Recognition of a galactosyldiacylglycerol synthase by a helical minibinder

The target is a galactosyldiacylglycerol synthase from Gammaproteobacteria, or possibly one domain of it: MIRLSNKDTGADIGEISEEELQILVAALEEEDSKDQNYFIDHATVDMIEIDHLNAGSLITVLRAAIGSSDGVEIQYVRTA

The starting binder has 69 residues: QSERERERREEEFRRQERNSRRLLRKIREKLQQLANMDSALARYLRRRLMALEMRIEREMPERLRRLLQ

In silico complex, binder last:
């Protein structure tokens, strides 16, 4: 599926589905270019949650990745 | 090196500010869409959106303050 990682540290964040990736990319508003790099903060995750009430797994993964920081740069790779 | 670290922090702040402006625009548009709805779900979503708007507006000055330290 899709493996997320912290671009700055290389730390593994988790795996998400193709559908969840489409939710994430849409929320970031077509800044989706080909860099596959996305800055995510808690406010962005909360907006995704409001827009997609059924996306709890994605929300949990992203919140854990951000933790107490101001935000993280996320990188993704297709593993299939 | 102190100067490169400062430049990195400034770039991060600009990215955060740009993202915050984008989110505020989206929140305000969604609130406008929900303004015509009177369901329990619509009221819940409006409450969530308004709380998020206030949090973003509070966090931007705080982030600037940390940058200037």
């Amino acid at each position: 599926m899709i493996r997320l990682s912290n671009k700055d540290t290389g730390a593994d964040i988790g795996e998400i589905s193709e559908e969840e990736l489409q939710i994430l990319v849409a929320a970031l508003e077509e800044e989706d270019s080909k860099d596959q790099n996305y800055f995510i903060d808690h406010a962005t995750v909360d907006m995704i949650e409001i827009d997609h009430l059924n996306a709890g797994s994605l929300i949990t993964v992203l919140r854990a990745a951000i933790g107490s920081s101001d935000g993280v740069e996320i990188q993704y790779v297709r593993t299939a | 090196q102190s100067e490169r670290e400062r430049e990195r922090r400034e770039e991060e702040f600009r990215r955060q500010e740009r993202n915050s402006r984008r989110l505020l625009r989206k929140i305000r548009e969604k609130l406008q869409q929900l303004a015509n709805m009177d369901s329990a779900l619509a009221r819940y979503l409006r409450r969530r959106l308004m709380a998020l708007e206030m949090r973003i507006e509070r966090e931007m000055p705080e982030r600037l303050r940390r940058l200037l330290q």

The site centers on a nonpolar helical patch of the target, formed by A43, M47 and I50, with F39 on a nearby strand. Around these lie the acidic target residues D41, D46, E49, D51, D70 and E73. Two binder helices meet this surface, covering the patch with leucines and isoleucines and pairing arginines and a lysine with the acids. None of these binders has been made or tested, and all structures and binding effects are predictions.

Step 1. The predicted outcome of L49→G/L52→Q is a large loss of binding. In the starting design, both leucines project from the second helix, L49 onto target M47 and I50, and L52 onto target A43, D46 and M47. The variant cannot be placed reliably on the target. Glycine and glutamine probably cover the patch poorly, and glycine may also loosen the helix. The starting design remains the running best.

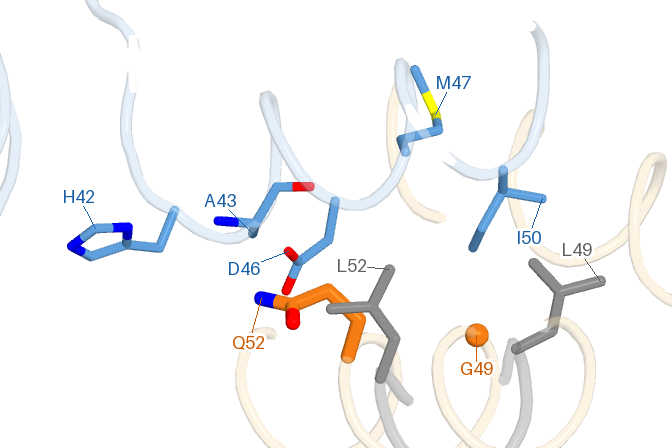
L49→G/L52→Q beside target A43, D46, M47 and I50, with old side chains in gray, new ones in orange and target residues in blue. Each close-up shows one of several predicted models, with close polar atoms joined by dashes; some don't hold up in repeat predictions, and the text doesn't count them.

Step 2. If the binder undergoes E12→I/L23→A/K26→F, its complex is expected to form more readily. All three mutations lie in the first helix. I12 rests on target F39, where glutamate had no lasting contact. F26 lies against target M47 and D51, replacing a hydrogen bond to the backbone of target A27. A23 keeps target M47 but gives up A43 and T44. The binder shifts, and its Q16 and N19 gain hydrogen bonds to the target backbone at D70 and F39, respectively. These additions plausibly outweigh some lost packing by binder L49 and L52. All three mutations are carried forward.

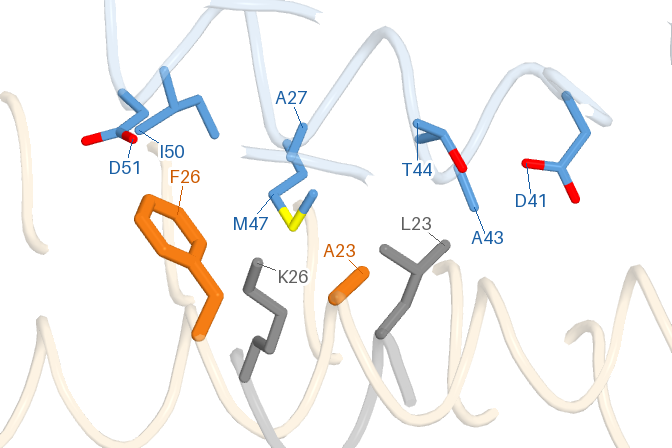
L23→A/K26→F near target A27, A43, T44, M47 and D51.

Step 3. When A23→L/R55→Q is modeled, the complex is destabilized. Leucine recovers target A43 and T44, and binder I27, L49 and L52 settle back onto target M47. However, Q55 in the second helix cannot keep arginine's salt bridge to target D46, and binder Q16 and N19 lose packing on target D70 and D41. More nonpolar contact apparently does not repay these losses, and the pair is dropped.

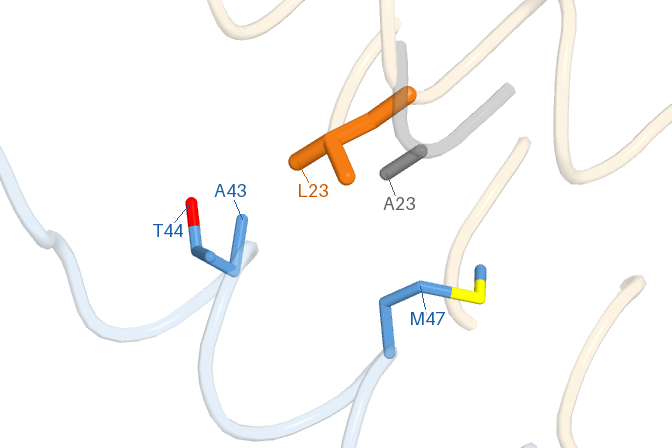
A23→L with target A43, T44 and M47.

Step 4. In the R15→T/Q16→Y variant, predicted recognition of the target is far poorer than in the running best. Both original residues reach target F39 from the first helix, while R15 pairs with target E73 and Q16 bonds to the backbone of target D70. No dependable bound arrangement emerges. Threonine lacks the charge for the salt bridge, and tyrosine may be too bulky for glutamine's place. Neither is kept.

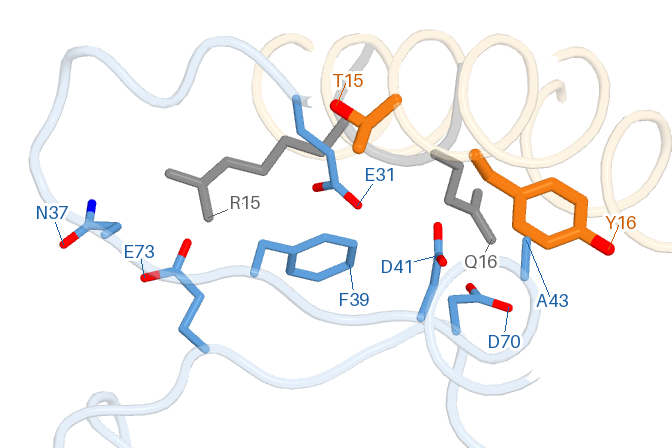
R15→T/Q16→Y among target N37, F39, D70 and E73.

Step 5. Against the running best, R22→W/K30→Q/L52→I is predicted to lose heavily on binding. Binder R22 ordinarily lies on target M47 and pairs with E31, binder K30 only grazes target D51, and binder L52 meets target D46 and I50. The variant's position is uncertain, so its contacts offer no explanation. Trading a salt bridge for a bulky ring is one possible cost, and putting a β-branched residue in the second helix is another. The set is discarded.

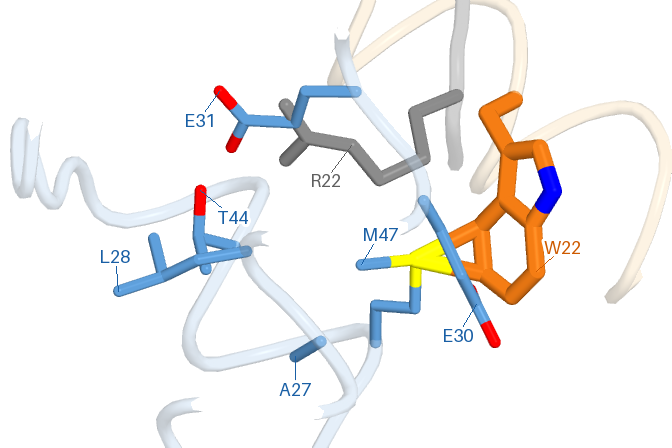
R22→W near target L28, E31 and M47.

Step 6. The computed outcome of I12→V/A23→R/R48→H is a steep fall in binding, with no well-defined complex. Valine shortens the side chain that covers target F39, and histidine is unlikely to sustain binder R48's salt bridge to target E49. R23 introduces a long, charged group where alanine sits against target M47. Any of these could contribute, and the running best stands.

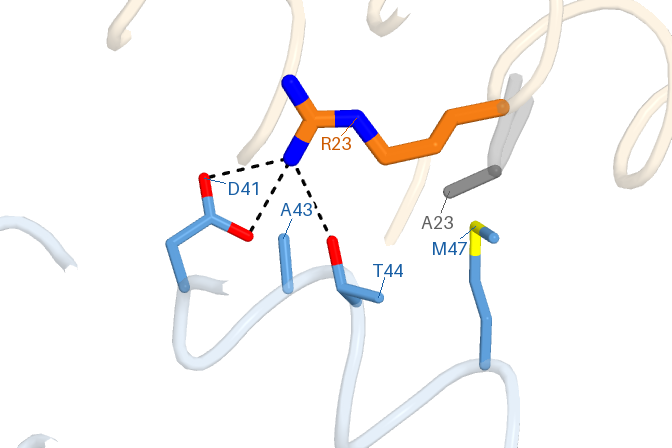
A23→R beside target D41, A43, T44 and M47.

Step 7. If the binder undergoes R15→A/Q16→H/L49→A, its complex is predicted to form much less readily. The alanines remove the side chains that engage target N37, F39 and E73 from the first helix and target I50 from the second. Weakening both helices' contacts may be why no convincing placement is found. The effect of histidine cannot be separated out, and the variant is set aside.

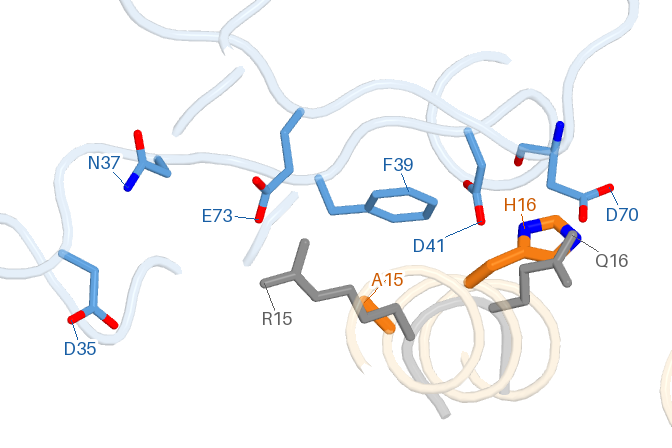
R15→A/Q16→H with target N37, F39, D41, D70 and E73.

Step 8. When R22→V/A23→K is modeled, the complex is strongly destabilized. K23 gains a salt bridge to target D41 and a hydrogen bond to T44, but V22 loses arginine's hold on target E31 and M47. The binder moves, drawing its R15 off target F39 and its Q16 off target D70. Attractive local bonds thus seem to come at the expense of the wider fit. Neither mutation is retained.

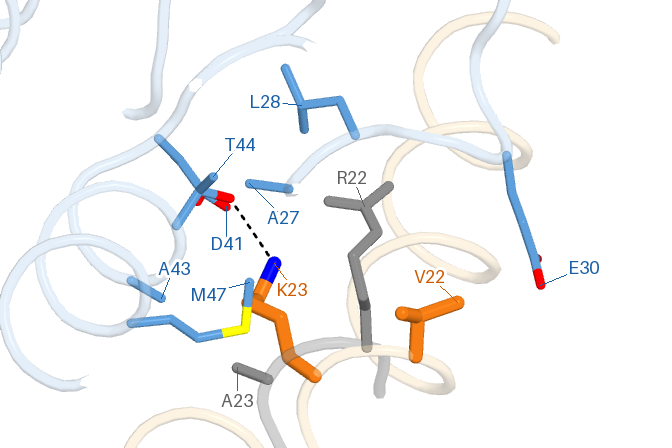
R22→V/A23→K near target L28, D41, T44 and M47.

Step 9. In the R18→Q/N19→A variant, modeled recognition is poorer than in the running best. On the first helix, Q18 gives up salt bridges to target E31 and D35. A19 touches target F39 but cannot make asparagine's hydrogen bonds to that residue's backbone or to target D41 and T44. A small nonpolar contact is probably a weak substitute for this polar network, and the pair is dropped.

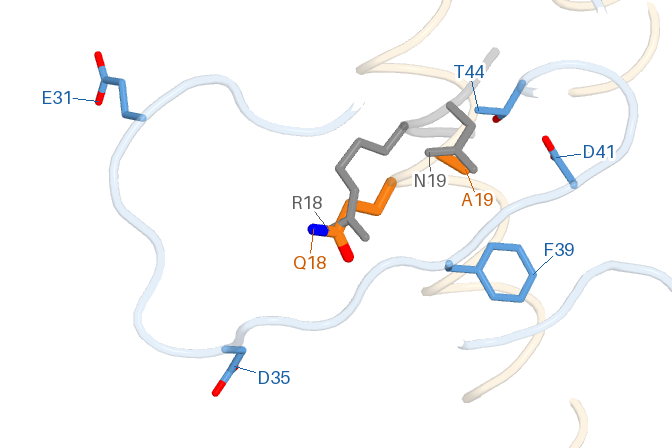
R18→Q/N19→A among target E31, D35, F39, D41 and T44.

Step 10. Against the running best, I12→F/F26→Y is expected to lose on binding by a wide margin. Both new side chains add contacts: F12 reaches beyond target F39 to D70 and G71, and Y26 hydrogen-bonds to target D51. Meanwhile binder Q16 loses target D70, and binder R22 leaves target M47. The larger residues may displace useful neighbors, and neither is kept.

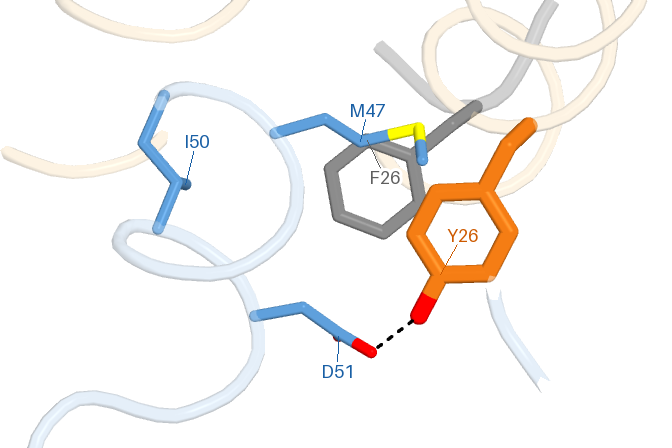
F26→Y beside target M47, I50 and D51.

Step 11. The predicted outcome of Q16→H/N36→D/R63→L is a gain in binding. H16 still lies against target F39 and D70, but exchanges glutamine's bond to the D70 backbone for packing and a hydrogen bond with target D41. In the binder's second helix, L63 meets target D70, whereas the arginine had no stable partner. Binder position 36, in a loop, makes no lasting contact in either form. The new contacts suggest a closer fit around target D41 and D70, though no single mutation can be credited. All three are carried forward, so the loss in step 7 did not rule out H16.

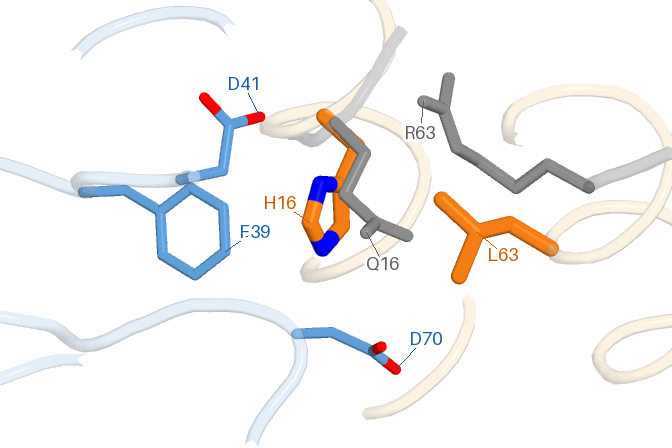
Q16→H/R63→L with target F39, D41 and D70.

Step 12. If the binder undergoes Q1→S/E62→R, its complex is expected to form more readily. The binder's first residue has no steady partner before or after. In the second helix, R62 forms a salt bridge to target D70 that glutamate could not, and elsewhere binder R22 gains a hydrogen bond to the backbone of target L28. Charge reversal beside an acidic loop is the likelier explanation. Both mutations join the running best.

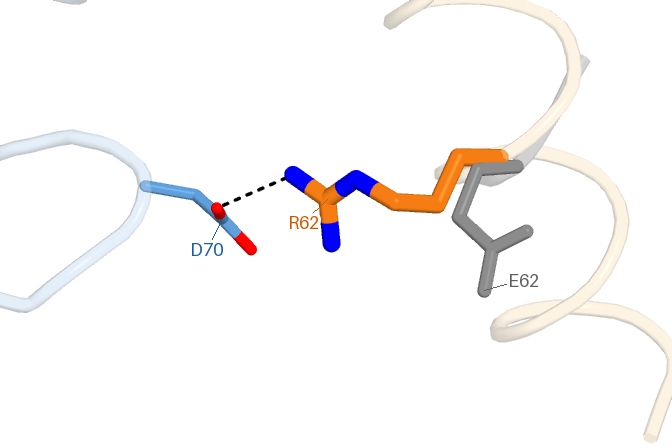
E62→R beside target D70.

Step 13. When H16→Q/A23→L/F26→K is modeled, the complex is greatly destabilized. These mutations restore three starting residues. L23 again covers target A43, T44 and M47, but Q16 keeps only target F39, and K26 merely brushes the surface where phenylalanine covered target M47, I50 and D51. Binder N19 also loses its bond to the backbone of target F39. As in step 3, fuller packing at binder position 23 seems not to offset losses elsewhere. The reversions are discarded.

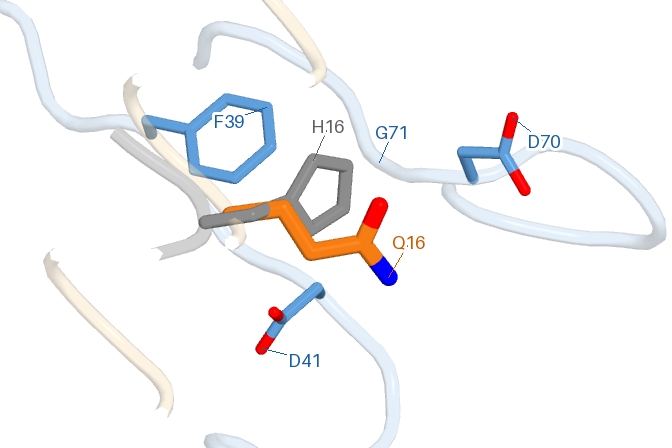
H16→Q near target F39, D41, D70 and G71.

Step 14. In the F26→M/L52→Y variant, predicted recognition falls far below that of the running best. Binder F26 and L52 converge from separate helices on target M47 and I50. The variant has no trustworthy bound structure, but methionine lacks the broad, flat face of the ring, and tyrosine may crowd the space beside target A43 and D46. The running best is unchanged.

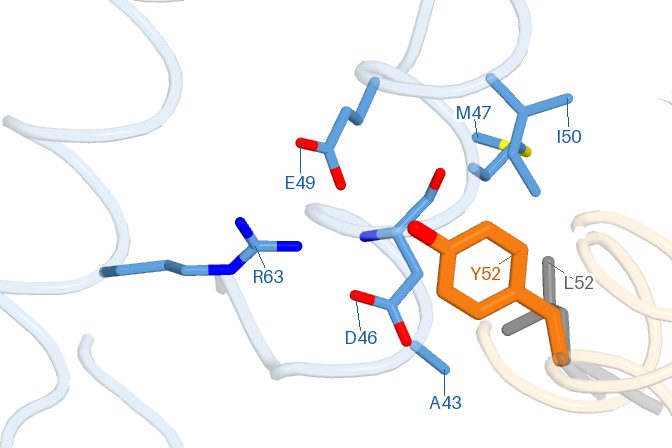
L52→Y, with the variant laid onto the earlier design's pose, near target A43, D46, M47 and I50.

Step 15. Against the running best, L45→F/R48→N loses heavily on computed binding. In the second helix, L45 touches target L53, while R48 pairs with target E49 and rests on I50. Neither replacement holds a contact, and binder K30 loses its salt bridge to target D51. Removing a positive charge near the target's own R63 is apparently too little compensation, and both mutations are dropped.

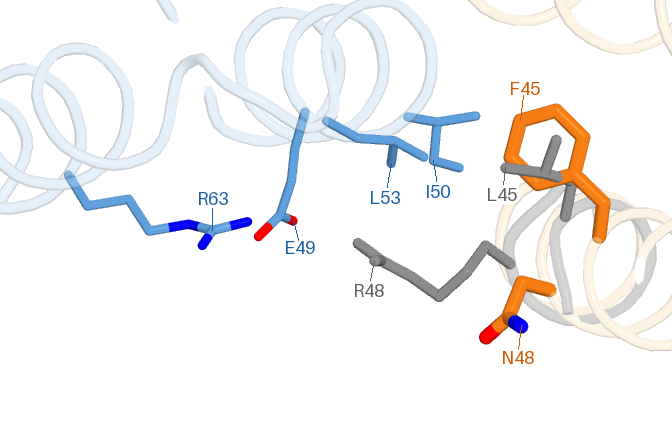
L45→F/R48→N among target E49, I50, L53 and R63.

Step 16. The predicted outcome of Y44→F/L49→E is a large loss of binding. Binder F44 settles against target E49, where tyrosine only skimmed target L53, but the new glutamate loses leucine's contact with target I50. On the other helix, H16 loses its packing on target F39, and N19 its bond to that residue's backbone. A carboxylate is probably ill suited to a nonpolar patch bordered by acids. The variant is not kept.

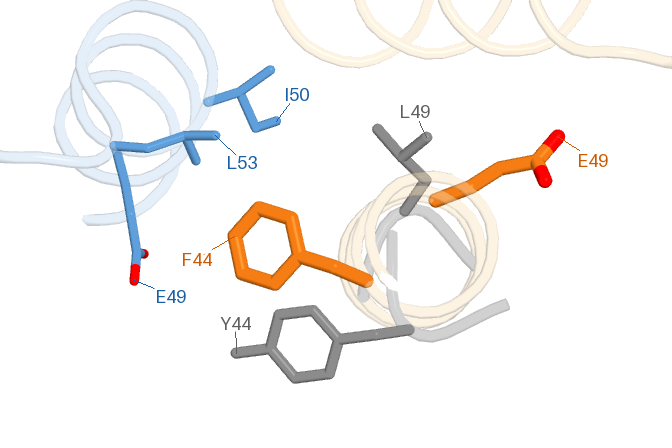
Y44→F/L49→E, with the old binder laid onto the new pose, near target E49, I50 and L53.

The best design overall comes from step 12. It carries Q1→S/E12→I/Q16→H/L23→A/K26→F/N36→D/E62→R/R63→L and is predicted to bind far better than the starting design, through a confidently modeled interface.

Its sequence is: SSERERERREEIFRRHERNSRRALRFIREKLQQLADMDSALARYLRRRLMALEMRIEREMPRLLRRLLQ

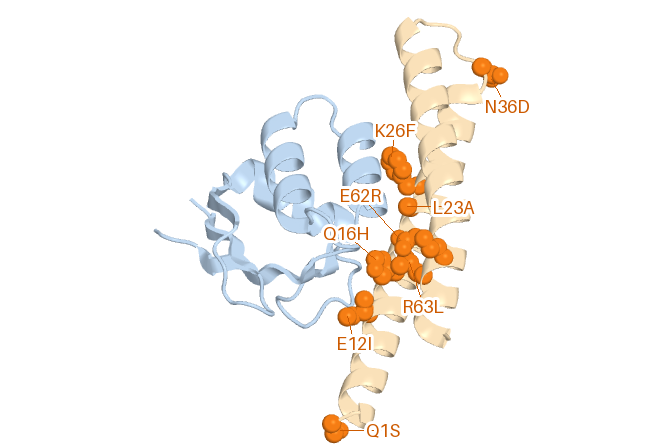
The whole final complex, with the target in pale blue, the binder in pale orange and side chains that differ from the start as orange spheres.

Against this target, the predictions favor a closely fitted nonpolar center bordered by positive charge. Binder F26, L49, L52 and I56 together cover target A43, M47 and I50, with binder I12 on target F39 and binder L45 on target L53. Binder H16 and N19 supply hydrogen bonds around target D41, and R22 bonds to the target backbone. Long, basic side chains suit the border, where binder R15, K30, R48 and R55 pair with target E73, D51, E49 and D46, respectively, and binder R62 and R66 share target D70, which binder L63 also touches.

Because the mutations come in groups, each positional preference is an inference. Within that limit, the predictions favor a small residue at binder position 23 and disfavor stripping the salt bridges, shrinking or charging L49, or placing larger rings at positions 12, 22, 26 and 52. Added contacts appear to help only when they leave the hydrogen-bond network around target F39 and D41 largely in place.